# Substitutions in a minibinder against an archaeal ferredoxin

The target was a ferredoxin from Archaea.

Target sequence: MTHKAIVVDQMRCNGCQICEIHCSRIKEGKVWLEASRIRIFPFYPGIDIAVVCQQCENAPCMDACPVDAFYRDKGTDAVLIDQEKCVGCRSCIKACPIGAIHLHPEGKKAIKCDLCGGDPECVKRCPENALEYRMTPFDAKKSPDEIAEDIKKKFMITG

Starting binder sequence: GPSPKEIIEIIRKHLRIIIETIKILKEDKDYEQAEEVLKRVVKRRLAKMLSELAGIFDPSIAQRIIKILLDPEVILEIIKKVLQ

Predicted structure:
């Protein structure tokens, strides 16, 4: 099965956070890194991991929601959260294997990437072309700390 | 040891990111928020720069470079040259 997602090339990502700037601007109307739906996490000195929802076909976040706030966008098939139904319980955050969902810093409701309705701003703005909006057969599996550890091992071997 | 060219290219790469961030943030009407974001981006750029330098230097040398780059006067001079 295939679905569209923002696929990250972690080896191209330089951790610049330009994607967070643009994402928060389009989603919140102002630059606000804590409210960005794509997030850059530091794990080791010099190793930053870009985390964005993979719009999983078997979405554990949807299964975990006790108030059925999750639904699929008819146009993009993106996994979306009905903000009116969301109560901020964090069940979806705990269920996400990659940590792609977090609470809005002021609203205390869950937020995540919605693909910008099929025209993701972060993909268009990445200066390293580390982000690609494309069909993928894979759901999110590998956690950010596992990815960071893999990169750290490659760095130590080559250097 | 690393060549001066390798060191300069690492520094230029991260300064380029700071410049691009400044250009983007100049469009923001919430100047206080934009300044806060810029400070956080610069801090992360310095950390990444130092990690890359540590990868091609002896760790003790990288620690000395870290101390120099955390000097506010050095950061200010870099920003001034970038903004010219």
């Amino acid at each position: 099965m295939t679905h569209k997602a923002i696929v990250v090339d972690q080896m191209r990502c330089n951790g610049c956070q330009i994607c967070e700037i643009h994402c928060s601007r389009i989603k919140e109307g102002k630059v606000w890194l804590e409210a960005s739906r794509i997030r850059i996490f530091p794990f080791y000195p010099g190793i930053d991991i870009a985390v964005v929802c993979q719009q999983c076909e078997n979405a554990p976040c949807m299964d975990a929601c006790p108030v059925d706030a999750f639904y699929r966008d008819k146009g993009t098939d993106a996994v979306l959260i009905d903000q009116e139904k969301c109560v901020g319980c964090r069940s979806c955050i705990k269920a996400c294997p990659i940590g792609a969902i977090h609470l809005h810093p002021e609203g205390k409701k869950a937020i995540k990437c919605d693909l910008c309705g099929g025209d993701p701003e972060c993909v268009k703005r990445c200066p390293e072309n580390a982000l690609e909006y494309r069909m993928t057969p894979f759901d999110a599996k590998k956690s950010p700390d596992e990815i960071a550890e893999d990169i750290k091992k490659k760095f130590m071997i080559t250097g | 040891g690393p060549s001066p060219k390798e060191i300069i290219e690492i520094i230029r790469k991260h300064l380029r990111i700071i410049i691009e961030t400044i250009k983007i943030l100049k469009e923001d009407k919430d100047y206080e928020q934009a300044e806060e974001v810029l400070k956080r981006v610069v801090k992360r750029r310095l950390a990444k720069m130092l990690s890359e330098l540590a990868g091609i230097f002896d760790p003790s040398i990288a620690q000395r470079i870290i101390k120099i780059l955390l000097d506010p006067e050095v950061i200010l001079e870099i920003i001034k040259k970038v903004l010219q």

All structures and binding effects were computed predictions rather than measurements.

## 1. Glu27Met/Lys48Tyr

The predicted effect of Glu27Met/Lys48Tyr on binding, judged against the starting design, was a reduction, and the starting design remained the incumbent. Binder Glu27 in helix 1 had only grazed target Arg25, whereas Lys48 in helix 2 had formed a salt bridge with target Asp48. The variant could not be placed reliably. Tyrosine cannot supply that positive charge, a plausible but unisolated cause.

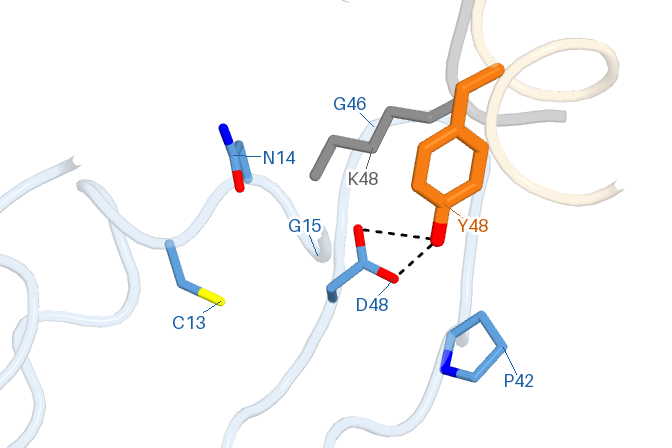
Lys48Tyr with target residues including Pro42, Gly46 and Asp48; close-ups show the old side chain in gray, the new in orange and the target in blue. Dashes in these pictures mark polar contacts in a single prediction; some don't hold up in repeat predictions, and the text doesn't count them.

## 2. Asp30Gln

The Asp30Gln variant was predicted to bind worse and was dropped. Binder Asp30, a loop residue, had made no persistent contact with the target, yet the variant's binding mode was uncertain. The contacts did not explain this result.

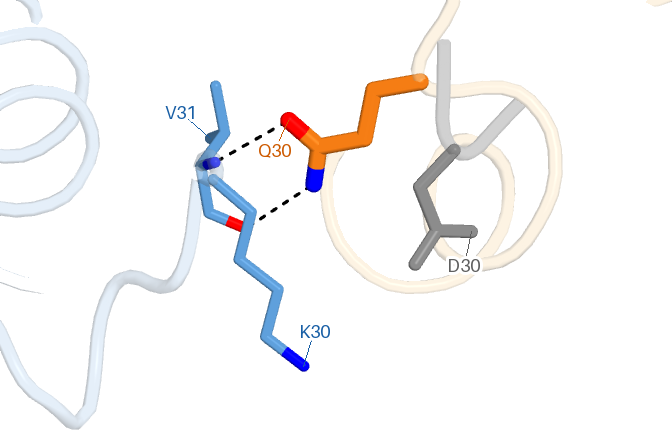
Asp30Gln with target Lys30 and Val31.

## 3. Val37Phe/Val41His

When assessed, Val37Phe/Val41His was predicted to underperform the incumbent and was not kept. In binder helix 2, Val37 had rested against target Ile21, Val31 and Leu33, while Val41 had brushed target Gln17. No dependable complex emerged. The hydrophobic patch may have lacked room for an aromatic ring, although the histidine could also have contributed.

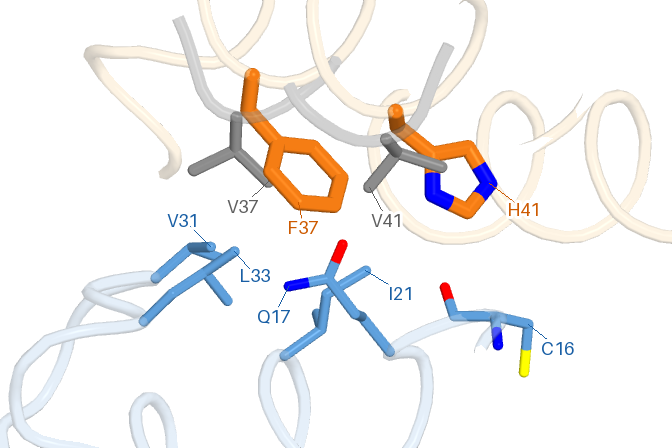
Val37Phe/Val41His with target Gln17, Ile21, Val31 and Leu33.

## 4. Ile24Phe/Gln33Phe

The Ile24Phe/Gln33Phe variant was predicted to bind far less tightly than the incumbent and was discarded. Binder Ile24 in helix 1 had lain against target Ile18, its backbone hydrogen-bonding to target Arg25. Binder Gln33 in helix 2 had hydrogen-bonded to the backbone of target Val31. The variant's position was unresolved, possibly because either bulky ring crowded the interface.

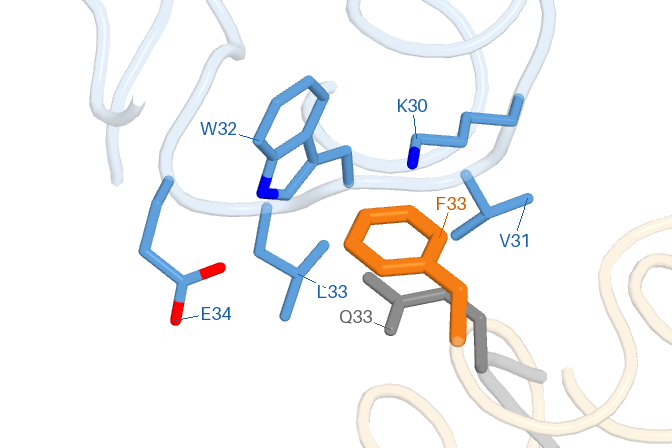
Gln33Phe, overlaid on the earlier design's pose, with target Lys30, Val31 and Trp32.

## 5. Val41Glu/Arg44Lys

Introduced into this binder, Val41Glu/Arg44Lys was a predicted setback for binding and was not retained. Binder Val41 had been marginal, but Arg44 had contacted target Gln17, Ile40 and Pro42, hydrogen-bonding to Gln17 and the Ile40 backbone. The variant had no well-defined docking geometry. Lysine keeps the charge but lacks arginine's broad guanidinium group, which may have mattered, as may the added glutamate.

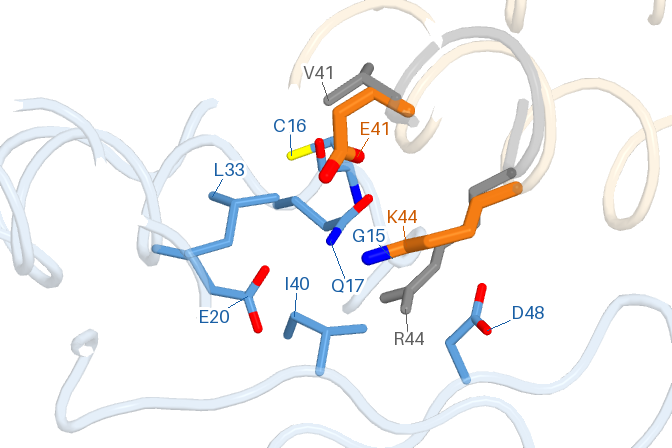
Val41Glu/Arg44Lys, overlaid on the earlier design's pose, with target residues including Gln17 and Ile40.

## 6. Glu20Gln/Ile22Phe

The computed effect of Glu20Gln/Ile22Phe on binding was an improvement, and the variant became the incumbent. In binder helix 1, Glu20 had scarcely reached target Ile18, whereas Gln20 settled against it. Neither residue at position 22 engaged the target steadily. Elsewhere, binder Glu52 gained contact with target Gly46. A neutral amide may suit the nonpolar Ile18 better than a carboxylate, but the substitutions were not tested separately.

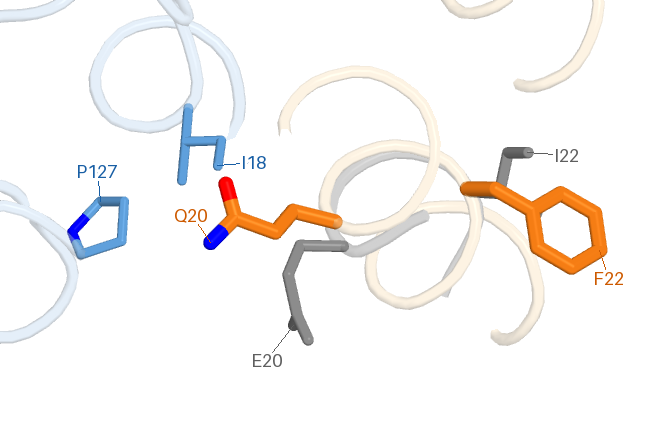
Glu20Gln/Ile22Phe with target Ile18 and Pro127.

## 7. Ile17Gln/Val37Ile

The Ile17Gln/Val37Ile variant was predicted to bind far worse and was set aside. Binder Ile17 in helix 1 had leaned on target Asn14 and Cys16, and Val37 had occupied the patch formed by target Ile21, Val31 and Leu33. No reliable arrangement was found. Making position 17 polar may have weakened its packing, or enlarging position 37 may again have strained a close fit.

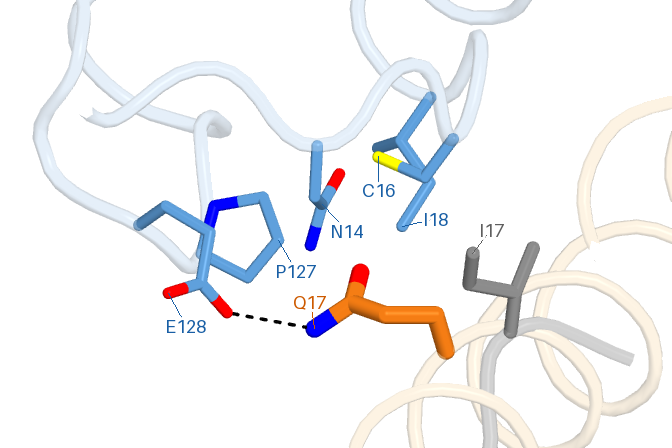
Ile17Gln with target residues including Asn14, Cys16 and Ile18.

## 8. Lys48Arg

On assessment, Lys48Arg was predicted to outperform the incumbent and was carried forward. Binder Arg48 preserved the lysine's salt bridge with target Asp48. It also lay against target Pro42 and hydrogen-bonded to the backbones of target Tyr44 and Ile47. The guanidinium group probably accounted for the gain, since it can pair with a carboxylate while donating hydrogen bonds to nearby carbonyls.

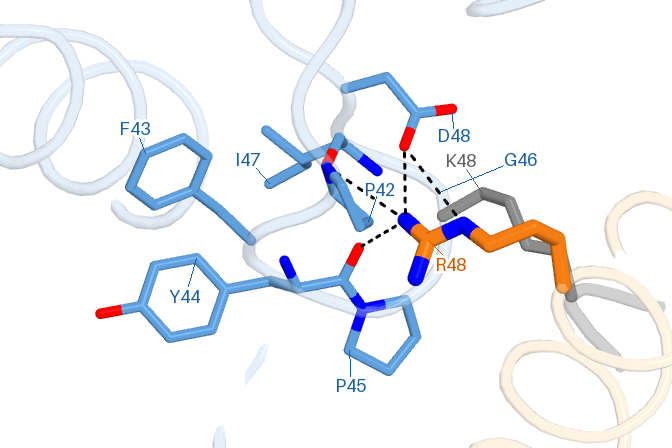
Lys48Arg with target Pro42, Tyr44, Ile47 and Asp48.

## 9. Asp28Glu

The Asp28Glu variant was predicted to bind about as tightly as the incumbent, which was retained. In the binder loop, the longer Glu28 maintained the salt bridge with target Arg25 and also reached target Val31. However, the backbone of binder Ile24 lost its hydrogen bond to Arg25, so gain and loss may have cancelled.

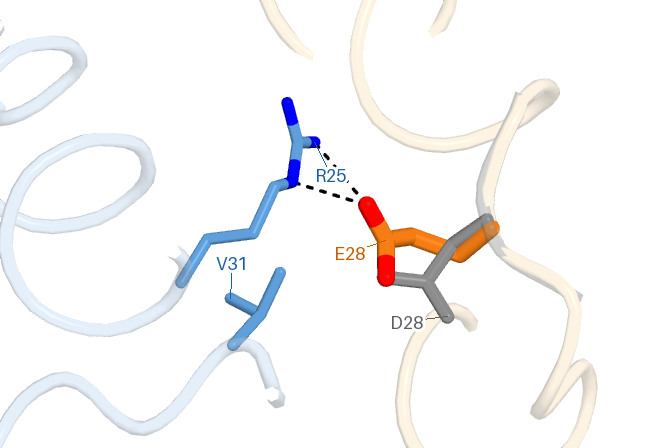
Asp28Glu with target Arg25 and Val31.

## 10. Arg40Met/Glu52His

In this binder, Arg40Met/Glu52His was a large predicted setback for binding and was dropped. In binder helix 2, Arg40 had formed a salt bridge with target Glu34, and Glu52 had rested on target Pro45 and Gly46. The variant could not be positioned with confidence. Methionine's inability to pair with Glu34 was one possible cause, and a poor fit of histidine against the target loop was another.

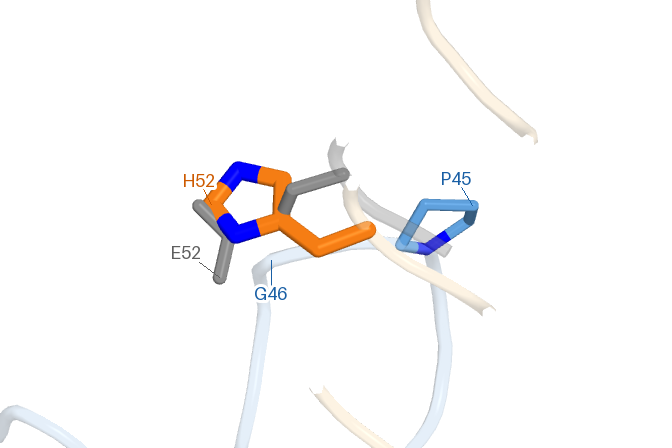
Glu52His with target Pro45 and Gly46.

## 11. Gln33Ser/Arg40Lys

The modelled effect of Gln33Ser/Arg40Lys on binding was an improvement, and both substitutions were carried forward. Binder Ser33 gave up the hydrogen bond to the target Val31 backbone and only skimmed target Lys30 and Val31. Binder Lys40 kept the salt bridge with target Glu34 and added contact with target Leu33. Binder Val37 regained contact with target Ile21, while the Ile24 backbone lost its bond to target Arg25. The smaller side chains may have allowed helix 2 to seat more closely, though neither could be credited alone.

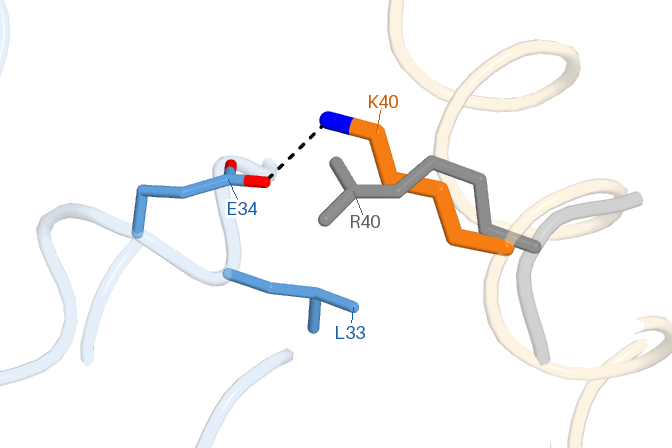
Arg40Lys with target Leu33 and Glu34.

## 12. Ser60Lys/Leu76Asp

The Ser60Lys/Leu76Asp variant was predicted to bind about the same and was not adopted. These binder positions, in helices 3 and 4 respectively, made no lasting target contact before or after substitution, which probably explained the tolerance. Binder Lys40 lost contact with target Leu33 without evident cost.

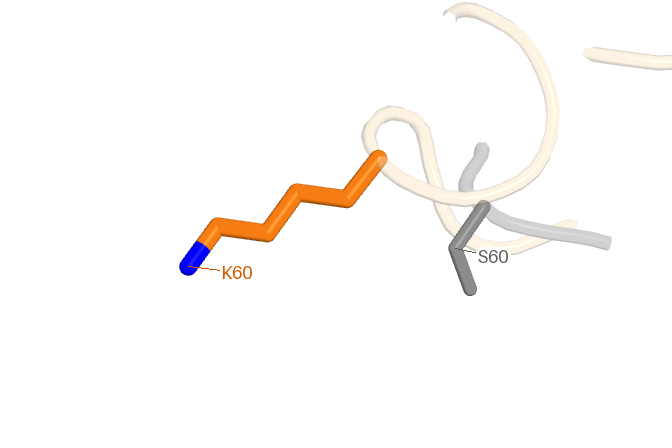
Ser60Lys, with no target residue close enough to be drawn.

## 13. Ala34Met/Glu52Asn

When assessed, Ala34Met/Glu52Asn was predicted to underperform the incumbent by a wide margin and was discarded. Binder Ala34 in helix 2 had lightly touched target Val31, and Glu52 had lain against target Pro45 and Gly46. The variant's placement was uncertain. Methionine may have been too large beside Val31, or asparagine may have fitted the target loop poorly.

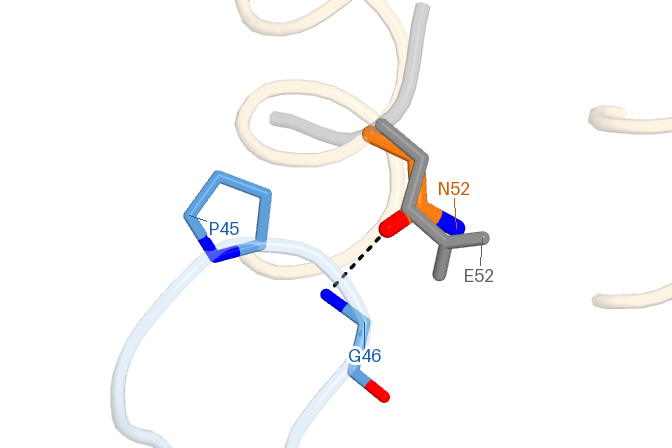
Glu52Asn with target Pro45 and Gly46.

## 14. Asp28Val/Ser51Thr

The Asp28Val/Ser51Thr variant was predicted to bind about as tightly as the incumbent, which stayed in place. Binder Val28 replaced the salt bridge to target Arg25 with nonpolar contact, while Thr51, like the serine, only grazed target Pro45. Binder Asp30 now met target Lys30 and Val31, hydrogen-bonding to the latter's backbone. Conversely, binder Val37 lost contact with target Ile21, and Arg44 with target Pro42. The salt bridge thus appeared dispensable, perhaps because the loop found compensating contacts.

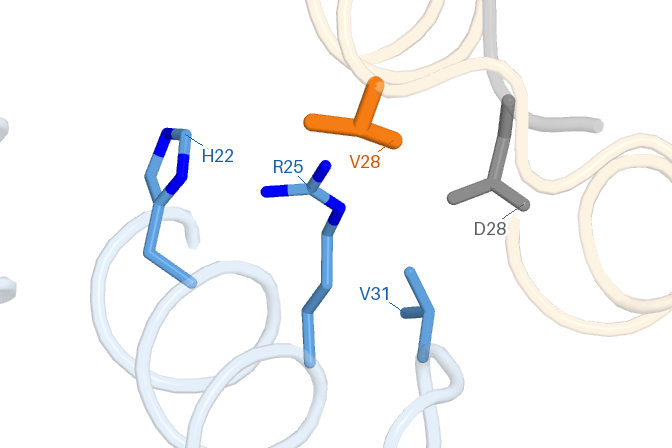
Asp28Val with target His22, Arg25 and Val31.

## 15. Thr21Ile/Arg44Thr

Introduced together, Thr21Ile/Arg44Thr was a predicted setback for binding and was not kept. In binder helix 1, Ile21 turned the threonine's glancing contacts with target Ile18 and Ile21 into firmer packing. Binder Thr44, however, only brushed target Gln17, losing the arginine's contact with target Pro42 and its hydrogen bond to the Ile40 backbone. Binder Lys40 also parted from target Leu33, and Arg48 from the target Ile47 backbone. Losing the arginine's reach probably outweighed any hydrophobic gain.

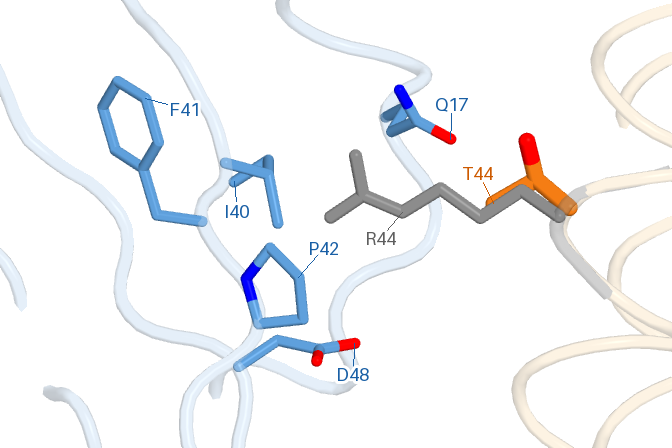
Arg44Thr with target Gln17, Ile40 and Pro42.

## Final design and target preferences

The best design carried Glu20Gln/Ile22Phe/Gln33Ser/Arg40Lys/Lys48Arg. It was predicted to bind far better than the starting design, with a confidently modelled interface.

Final sequence: GPSPKEIIEIIRKHLRIIIQTFKILKEDKDYESAEEVLKKVVKRRLARMLSELAGIFDPSIAQRIIKILLDPEVILEIIKKVLQ

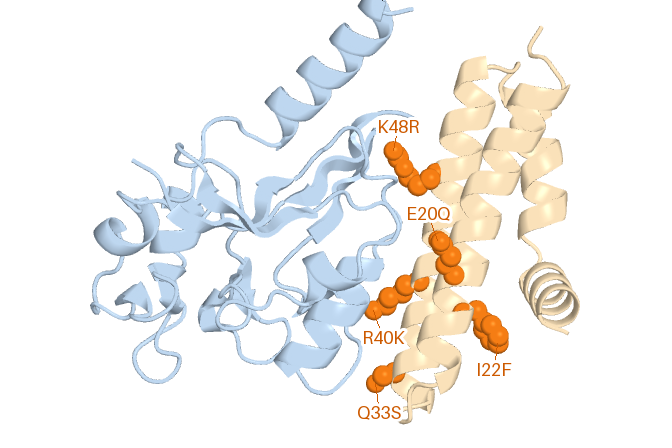
The final complex, with the target in pale blue, the binder in pale orange and side chains differing from the start as orange spheres.

The predictions favored positive side chains along binder helix 2. The clearest case was arginine at position 48, which joined target Asp48 to the neighboring backbone and was the only improvement isolated to one substitution. Binder Arg44 reached target Gln17, Ile40 and Pro42, Lys40 paired with target Glu34, and Arg45 hydrogen-bonded to the target Gly15 backbone.

The favored design set aliphatic side chains against the target's hydrophobic surface: Ile17 on Cys16, Ile24 on Ile18, and Leu25 and Val37 on Ile21 and Val31, with Val37 also meeting Leu33. At the margins, it had neutral Gln20 beside target Ile18, a small Ser33, and Glu52 against target Pro45 and Gly46. Binder positions 28, 51, 60 and 76 tolerated the changes tried.

The predictions disfavored variants that added bulk at binder positions 24, 33, 34 or 37, made position 17 polar, removed the charge at 40 or 48, or replaced Arg44 or Glu52. Each of these changes came with a second substitution, so the individual cautions remained inferences. Asp30Gln was unfavorable on its own, indicating that even a residue without steady target contact could matter.